Fitting a Nanobody to a Helical Patch on a Psychrobacter Transcriptional Regulator

The target is a helix-turn-helix transcriptional regulator from Psychrobacter, a member of a broad class of proteins that use a small helical fold to bind DNA. The sequence used here may be one domain of it. The binder is a nanobody, a single antibody domain that reaches its target mainly through three loops, CDR1, CDR2 and CDR3.

The site poses a mixed chemical problem. Greasy and aromatic side chains sit on the target's helices, but acids, lysines and histidines are scattered among them. A binder has to bury enough oily surface to hold on while giving the charged and polar groups something acceptable to face. Every structure and every effect on binding described here comes from a structure prediction model's scoring of the interface; nothing was measured in a laboratory.

Target sequence: MSNSSSIQSVHLKRIEHYVYLHLENPALTPAMVAAACHISVRYLHKLFAELPYSFSEWVKELRLKQANHILKTKSYVTIDEVAHRVGYGDQGYFSRIYKQHFGYTPRDTPSTSTSTSTSTSTR

Starting nanobody sequence: QVQLQESGGGVVGPGGSLRLACAFSGRNSGLLSIAWFRQTPGEERDFVAAIYPFGGETSYGDFVEGRFTITRDNAKNTVNLQMNFLKPEDTADYYCAASLWLFLLSGVDYWGQGTQVTVSS

Structure prediction before any mutation:
Amino acid sequence: MSNSSSIQSVHLKRIEHYVYLHLENPALTPAMVAAACHISVRYLHKLFAELPYSFSEWVKELRLKQANHILKTKSYVTIDEVAHRVGYGDQGYFSRIYKQHFGYTPRDTPSTSTSTSTSTSTR
Amino acid sequence: QVQLQESGGGVVGPGGSLRLACAFSGRNSGLLSIAWFRQTPGEERDFVAAIYPFGGETSYGDFVEGRFTITRDNAKNTVNLQMNFLKPEDTADYYCAASLWLFLLSGVDYWGQGTQVTVSS
Repeated sequence: MSNSSSIQSVHLKRIEHYVYLHLENPALTPAMVAAACHISVRYLHKLFAELPYSFSEWVKELRLKQANHILKTKSYVTIDEVAHRVGYGDQGYFSRIYKQHFGYTPRDTPSTSTSTSTSTSTR
Repeated sequence: QVQLQESGGGVVGPGGSLRLACAFSGRNSGLLSIAWFRQTPGEERDFVAAIYPFGGETSYGDFVEGRFTITRDNAKNTVNLQMNFLKPEDTADYYCAASLWLFLLSGVDYWGQGTQVTVSS
């Protein structure tokens, strides 16, 4: 039991590290990650079956959270630039899933660029 | 969005025990790891403990020395920190933290408001 959990943890850490380095790549797929981590795609999905969401759902959450952070803290970027920075090649699709997730469009994201916003980003 | 609310802080004598709870709510389908940090005035937040999303894997800061236990109750959407054999050095604000990263690789995404623990005679 514990040794099996330790082996699964090692693979999940490798997967996480690879995703961290490649999050902006729109071609990031389970196959690409599995190959880089020297595991099968089937085993990658098996690892994520133990988690509250799939690999694809996890990557989507990471990208949307990063996009939300960029839009809240940087006023000079376009929505198309943000979509690409977080791995989406289609702004229309990005805007749709972003609104589904946050309840507002990327354009309507509440800003934290006022003088009082600095206290929330470091805690 | 994700909201974290700590509870269970208070005042206790040296050698005593407290149990902190972190209730999380909101859009939390992406929450994979939960941690506790602590902070004394004028200092950076110190890592206390984390619980990761699979197999019950945990980690602890060195100063814990086996005295604290972190547990997760998925049915209640809570994470608990059992603190035993408390020392005056454990006096701090304790913060619940959550990360979308499985092992906190990119840091903390969400912070709670904190709960004060004071250990004094």

Residues are numbered sequentially along each chain, so the nanobody numbers do not follow an antibody numbering scheme.

In the starting model, the nanobody's CDR3 does most of the work. Its W101 lies against the target's E16, V19, Y20, W58 and L62, and its L102 sits among L12, E16, L51 and W58. From CDR2, F54 covers the target's Q8, L12 and L51, while E57 pairs with K13 and hydrogen-bonds to S9. Each variant below makes one change to the best design so far, called the template.

Variant 1 is Y110G, near the end of CDR3. In the template, the tyrosine rests against the target's K65. Y110G and predicted binding to the target: sharply downward. The model no longer settles on a confident placement for the nanobody, so no new contact can be read for G110. Glycine has no side chain to cover K65, which may be part of the loss. The template is unchanged.

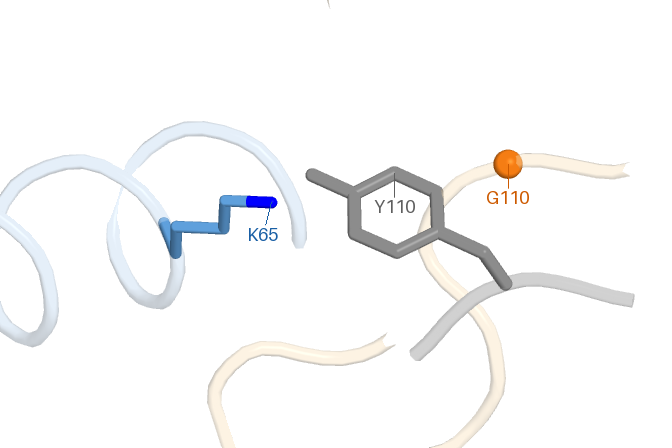
Close-up of Y110G, with the old side chain in gray, the new one in orange and the target's K65 in blue. Dashes in these pictures mark polar contacts in a single prediction; the text counts only contacts that most of the models share.

Variant 2 is Y110L, at the same position. The residue being replaced is again the tyrosine beside the target's K65, and leucine offers a greasy side chain without the ring or the hydroxyl. For Y110L, the model expects binding to fall a long way. Once more the placement of the complex is not confident. Bulk and grease alone do not seem to stand in for tyrosine here; its aromatic ring may matter next to the lysine. The template stays as it was.

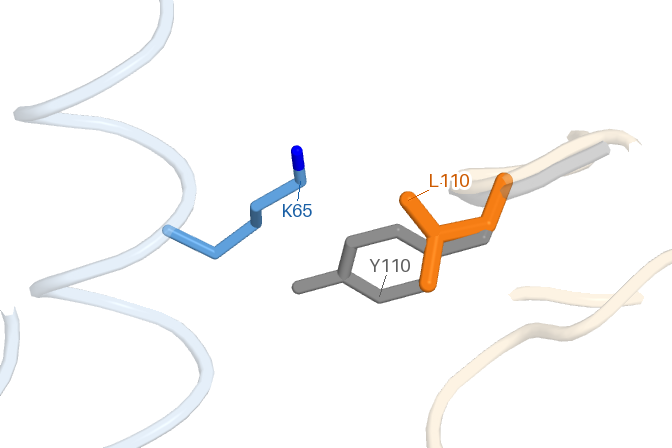
Close-up of Y110L beside the target's K65, with the variant laid onto the earlier design's pose.

Variant 3 is F103Y, in the middle of CDR3. The phenylalanine touches the target's S9, L12 and K13, and its backbone hydrogen-bonds to E16. F103Y is predicted to be beneficial for binding the target, relative to the template. Y103 keeps the backbone bond to E16 and its contact with K13, but no longer registers against S9 or L12. The shorter contact list does not explain the gain. One inference is that the added hydroxyl is more at ease than a bare ring in these polar surroundings. F103Y is carried forward, so the template now has Y103.

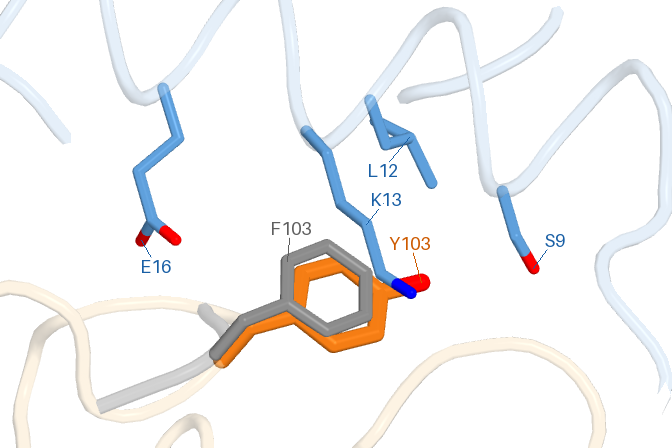
Close-up of F103Y with the target's S9, L12, K13 and E16.

Variant 4 is D109Y, late in CDR3. The aspartate lies against the target's K65, an acid beside a base. The D109Y form of the binder is predicted to grip the target far less tightly. Y109 finds no lasting contact of its own, and the loop around it changes its touches: L104 gains contact with the target's E16 and Y20, including a backbone hydrogen bond to E16, while L105 loses E16 and S106 loses Y20. Losing a negative charge next to K65 is a plausible contributor. The template keeps D109.

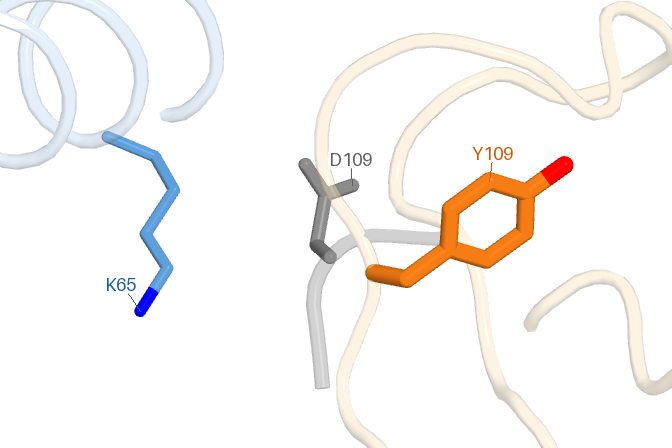
Close-up of D109Y with the target's K65.

Variant 5 is R27I, in CDR1. The arginine makes only light contact with the target's Q100 and H101, at the edge of the interface. Against the target, the R27I form is predicted to perform much worse than the template. The model gives no trustworthy placement for the complex, so I27 has no contacts to report. The change swaps a positive, polar side chain for a greasy one, but such slight contacts do not explain so large a predicted loss. R27 stays in the template.

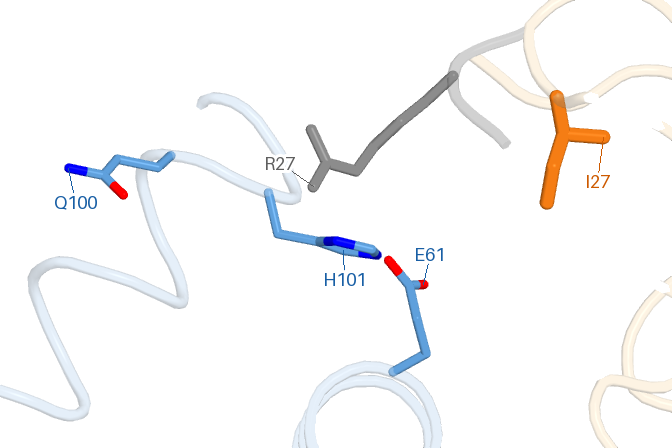
Close-up of R27I with the target's E61, Q100 and H101, the variant laid onto the earlier design's pose.

Variant 6 is L102G, in the heart of CDR3. The leucine packs among the target's L12, E16, L51 and W58, and its backbone hydrogen-bonds to E16. If L102G is engineered into this binder, the model predicts that the target will find it a much looser partner. Confidence in the pose disappears along with the side chain. Glycine leaves nothing to fill the space between the target's greasy residues, which probably costs a good deal of buried surface. The template keeps L102.

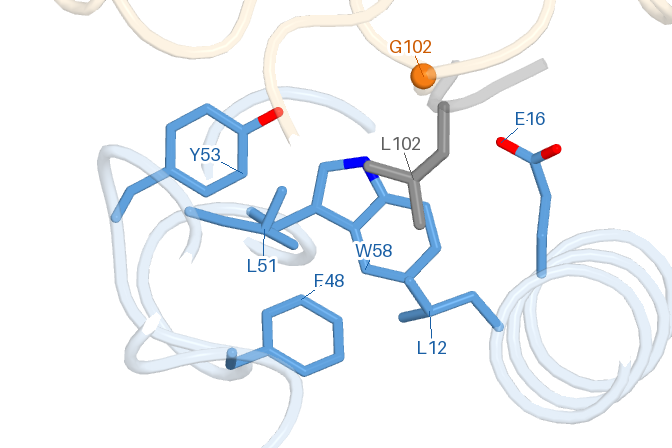
Close-up of L102G with the target's L12, E16, F48, L51, Y53 and W58, the variant laid onto the earlier design's pose.

Variant 7 is L102S, at the same position. Serine is small like glycine but carries a hydroxyl, and it would face the same target residues: L12, E16, L51 and W58. L102S and predicted binding to the target: steeply downward. Here too the model cannot place the complex with confidence. A small polar side chain is a poor replacement for leucine in greasy surroundings, and both variants at this position fit a need for oily bulk. The template is unchanged.

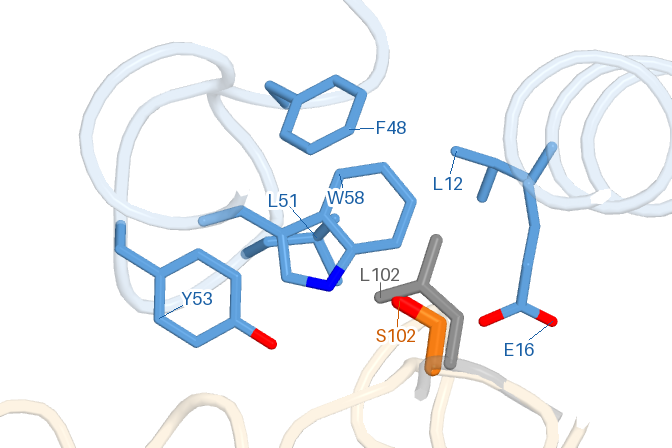
Close-up of L102S with the target's L12, E16, F48, L51, Y53 and W58, the variant laid onto the earlier design's pose.

Variant 8 is T58F, in CDR2. The threonine has no lasting contact with the target, so the position looks open to a larger side chain. For T58F, the model expects binding to hold about level. Yet F58 gains plenty: it packs on the target's S2, N3 and S4 and forms backbone hydrogen bonds with S4. Nearby, E57 picks up a hydrogen bond to S6, while S59 and Y60 reach N3. The contacts do not explain why so much new touching brings no predicted benefit. The change is not carried forward.

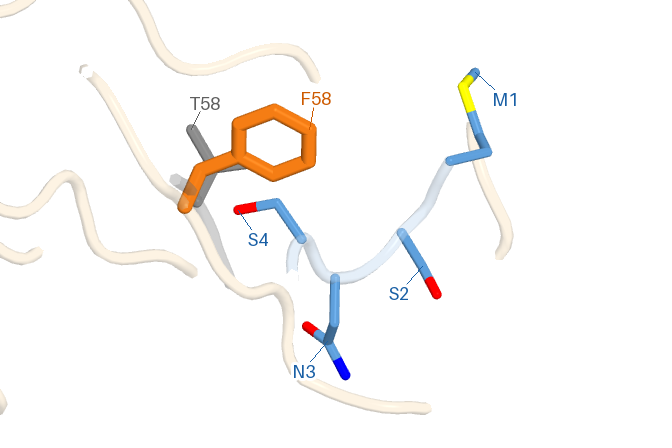
Close-up of T58F with the target's M1, S2, N3 and S4.

Variant 9 is L105P, in CDR3. The leucine packs on the target's E16 and H17. L105P is predicted to be strongly detrimental to binding the target, relative to the template. P105 makes no steady contact, although its neighbor L104 gains packing and a backbone hydrogen bond at E16. Proline restricts the backbone as well as removing the leucine side chain, so it may disturb the shape the loop needs. The template keeps L105.

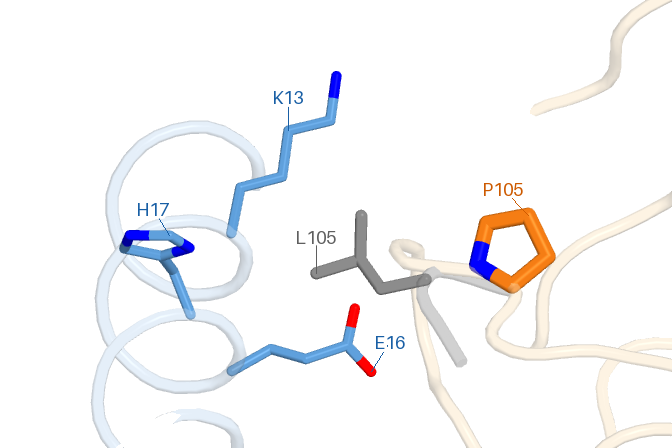
Close-up of L105P with the target's K13, E16 and H17.

Variant 10 is L100M, at the start of the CDR3 contact stretch. The leucine packs on the target's E61, L62 and K65, and its backbone hydrogen-bonds to W58. The L100M form of the binder is predicted to grip the target less tightly. M100 keeps the backbone bond and its contacts with E61 and K65 but loses L62, while L32 in CDR1 gains P52. Methionine is greasy too, but its longer, more flexible chain may settle less well here. L100 remains in the template.

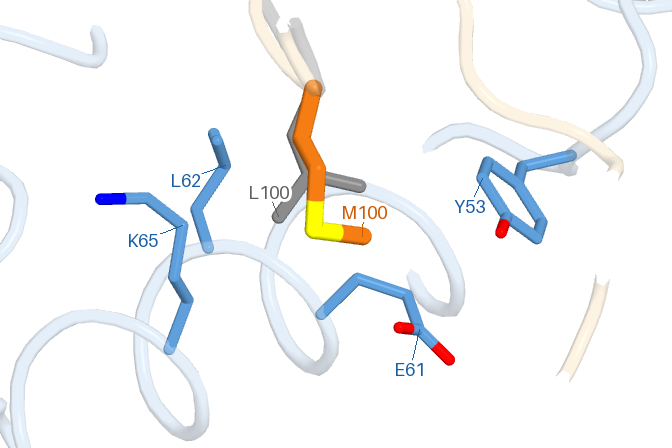
Close-up of L100M with the target's Y53, E61, L62 and K65.

Variant 11 is W101K, in CDR3. The tryptophan spreads over the target's E16, Y20, W58 and L62. Against the target, the W101K form is predicted to perform far worse than the template. The modelled complex loses its confident pose. Lysine could in principle be drawn to the acid E16, but it gives up a broad aromatic surface beside Y20, W58 and L62, and that loss probably outweighs any attraction. The template keeps W101.

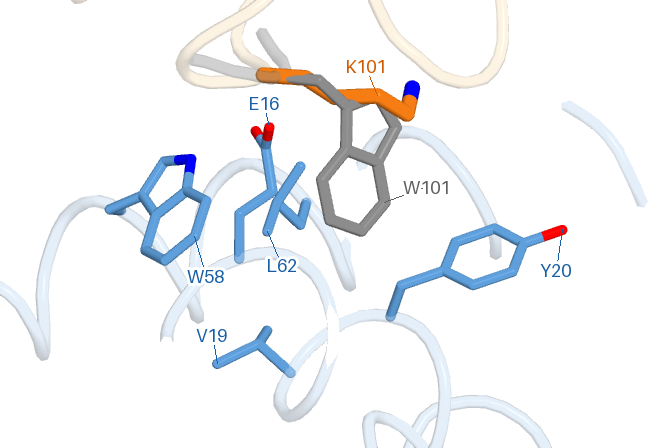
Close-up of W101K with the target's E16, V19, Y20, W58 and L62, the variant laid onto the earlier design's pose.

Variant 12 is Y103W, which revisits the position changed in variant 3. The tyrosine packs on the target's K13, and its backbone hydrogen-bonds to E16. If Y103W is engineered into this binder, the target is predicted to find it a far looser partner. No confident pose survives for W103. Phenylalanine was tolerated here and tyrosine was predicted to be better, so an aromatic ring is not enough by itself; tryptophan's larger size is the likely difficulty. The template keeps Y103.

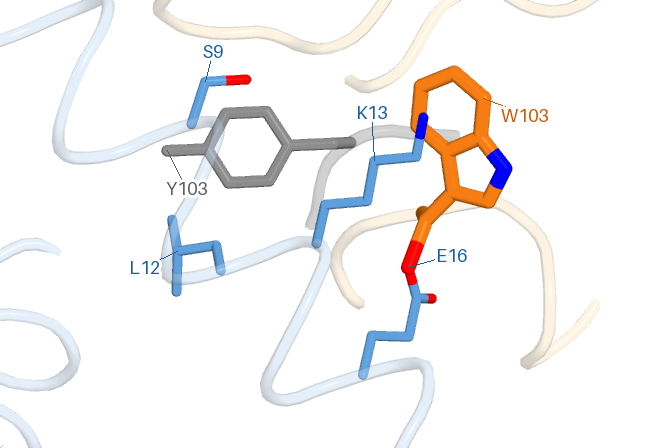
Close-up of Y103W with the target's S9, L12, K13 and E16.

Variant 13 is F54W, in CDR2. The phenylalanine packs on the target's Q8, L12, E50 and L51. F54W and predicted binding to the target: downward. W54 keeps all four of those contacts, and its side chain adds a hydrogen bond to the backbone of L47. On paper that is a gain, so the contacts do not explain the result. The larger ring system may simply fit less comfortably, though that is only an inference. F54 stays in the template.

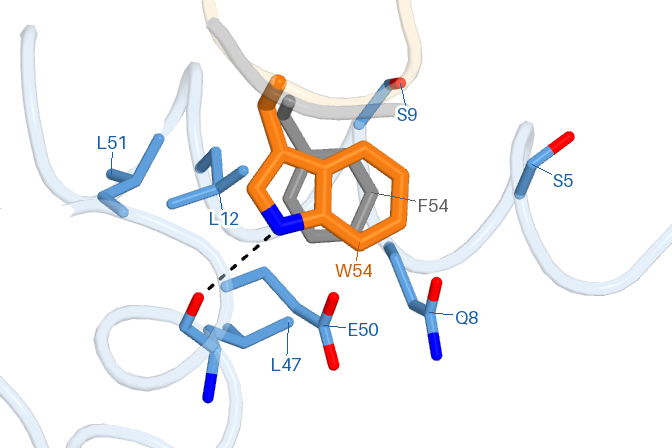
Close-up of F54W with the target's S5, Q8, S9, L12, L47, E50 and L51.

Variant 14 is S106Y, in CDR3. The serine is small and touches only the target's Y20. For S106Y, the model expects binding to rise. Y106 packs on E16, H17 and Y20 and hydrogen-bonds to H17, while the neighboring L105 gives up its contact with E16. Tyrosine combines a broad aromatic face with a polar hydroxyl, which suits a patch containing both an aromatic residue and a histidine. S106Y is carried forward, and the template now has both Y103 and Y106.

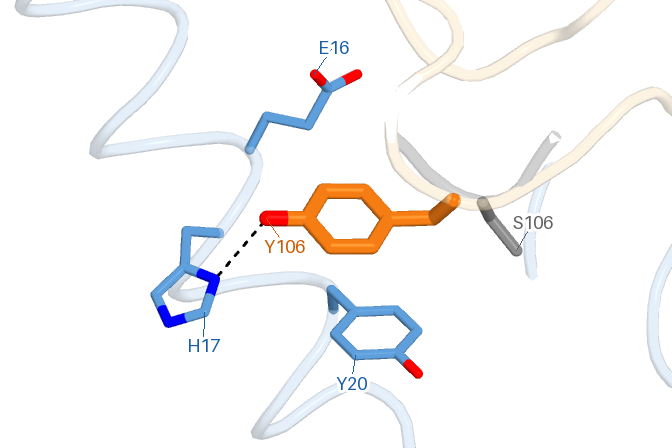
Close-up of S106Y with the target's E16, H17 and Y20.

Variant 15 is Y106R, at the position just changed. The tyrosine packs on the target's E16, H17 and Y20 and hydrogen-bonds to H17. Y106R is predicted to be detrimental to binding the target, relative to the template. R106 still hydrogen-bonds to H17 and packs on Y20, but its packing on E16 is gone; elsewhere, E57 gains contact with S4. Arginine is long and polar but lacks an aromatic ring, which may be what this spot misses. The template keeps Y106.

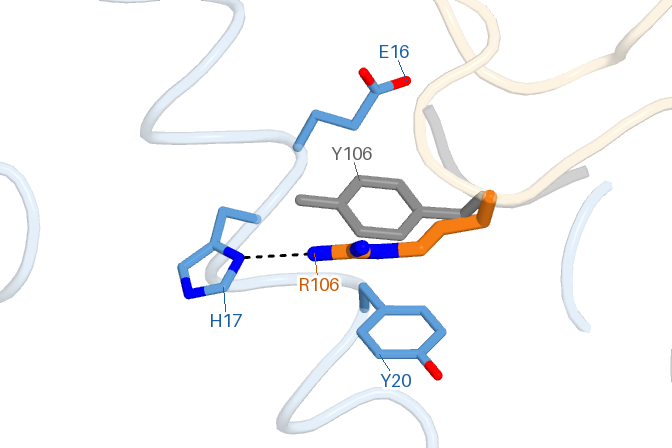
Close-up of Y106R with the target's E16, H17 and Y20.

Variant 16 is N28Q, in CDR1. The asparagine packs on the target's E61 and hydrogen-bonds to it. The N28Q form of the binder is predicted to grip the target about as tightly as the template. Q28 keeps both interactions with E61 and also touches Y53. Glutamine carries the same amide group on a slightly longer chain, so a similar result is reasonable. The change is not carried forward.

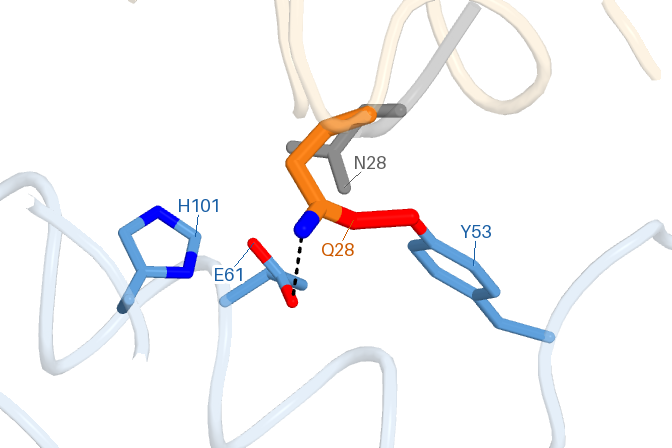
Close-up of N28Q with the target's Y53, E61 and H101.

The best design is therefore the starting nanobody with two changes, F103Y and S106Y. It is predicted to bind far better than the start, and its modelled interface is confident. In this final model, Y103 also packs on the target's S9 and hydrogen-bonds to it, a contact absent when F103Y was first modelled.

Final nanobody sequence: QVQLQESGGGVVGPGGSLRLACAFSGRNSGLLSIAWFRQTPGEERDFVAAIYPFGGETSYGDFVEGRFTITRDNAKNTVNLQMNFLKPEDTADYYCAASLWLYLLYGVDYWGQGTQVTVSS

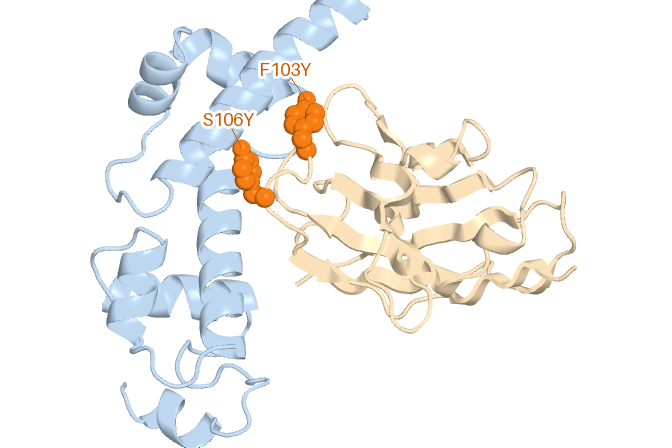
The whole final complex, with the target in pale blue, the binder in pale orange and the side chains that differ from the start shown as orange spheres.

What this target wants from a binder, as far as the predictions go, is a greasy and aromatic CDR3 with polar groups in chosen places. They favor leucine at position 102, among the target's L12, L51 and W58, and warn against small replacements there. They favor tryptophan at 101 over a charged lysine, and leucine over methionine at 100. At 105 they speak against proline, though that one test cannot separate the lost side chain from the altered backbone.

Tyrosine is the recurring favorite. At 103 it is preferred to phenylalanine, and tryptophan appears too large. At 106 it is preferred to both serine and arginine, beside the target's H17 and Y20. At 110, next to K65, neither glycine nor leucine replaces it. Nearby, the predictions favor keeping the acid D109 rather than a tyrosine, so adding aromatics everywhere is not the lesson.

Around the edge, F54 is favored over tryptophan, and R27 over isoleucine for reasons the contacts leave open. An amide at 28 serves E61 at either length tried. Position 58 is a caution: phenylalanine there gains many contacts with no predicted improvement. The predictions favor well-matched side chains at the central positions over contact gathered for its own sake.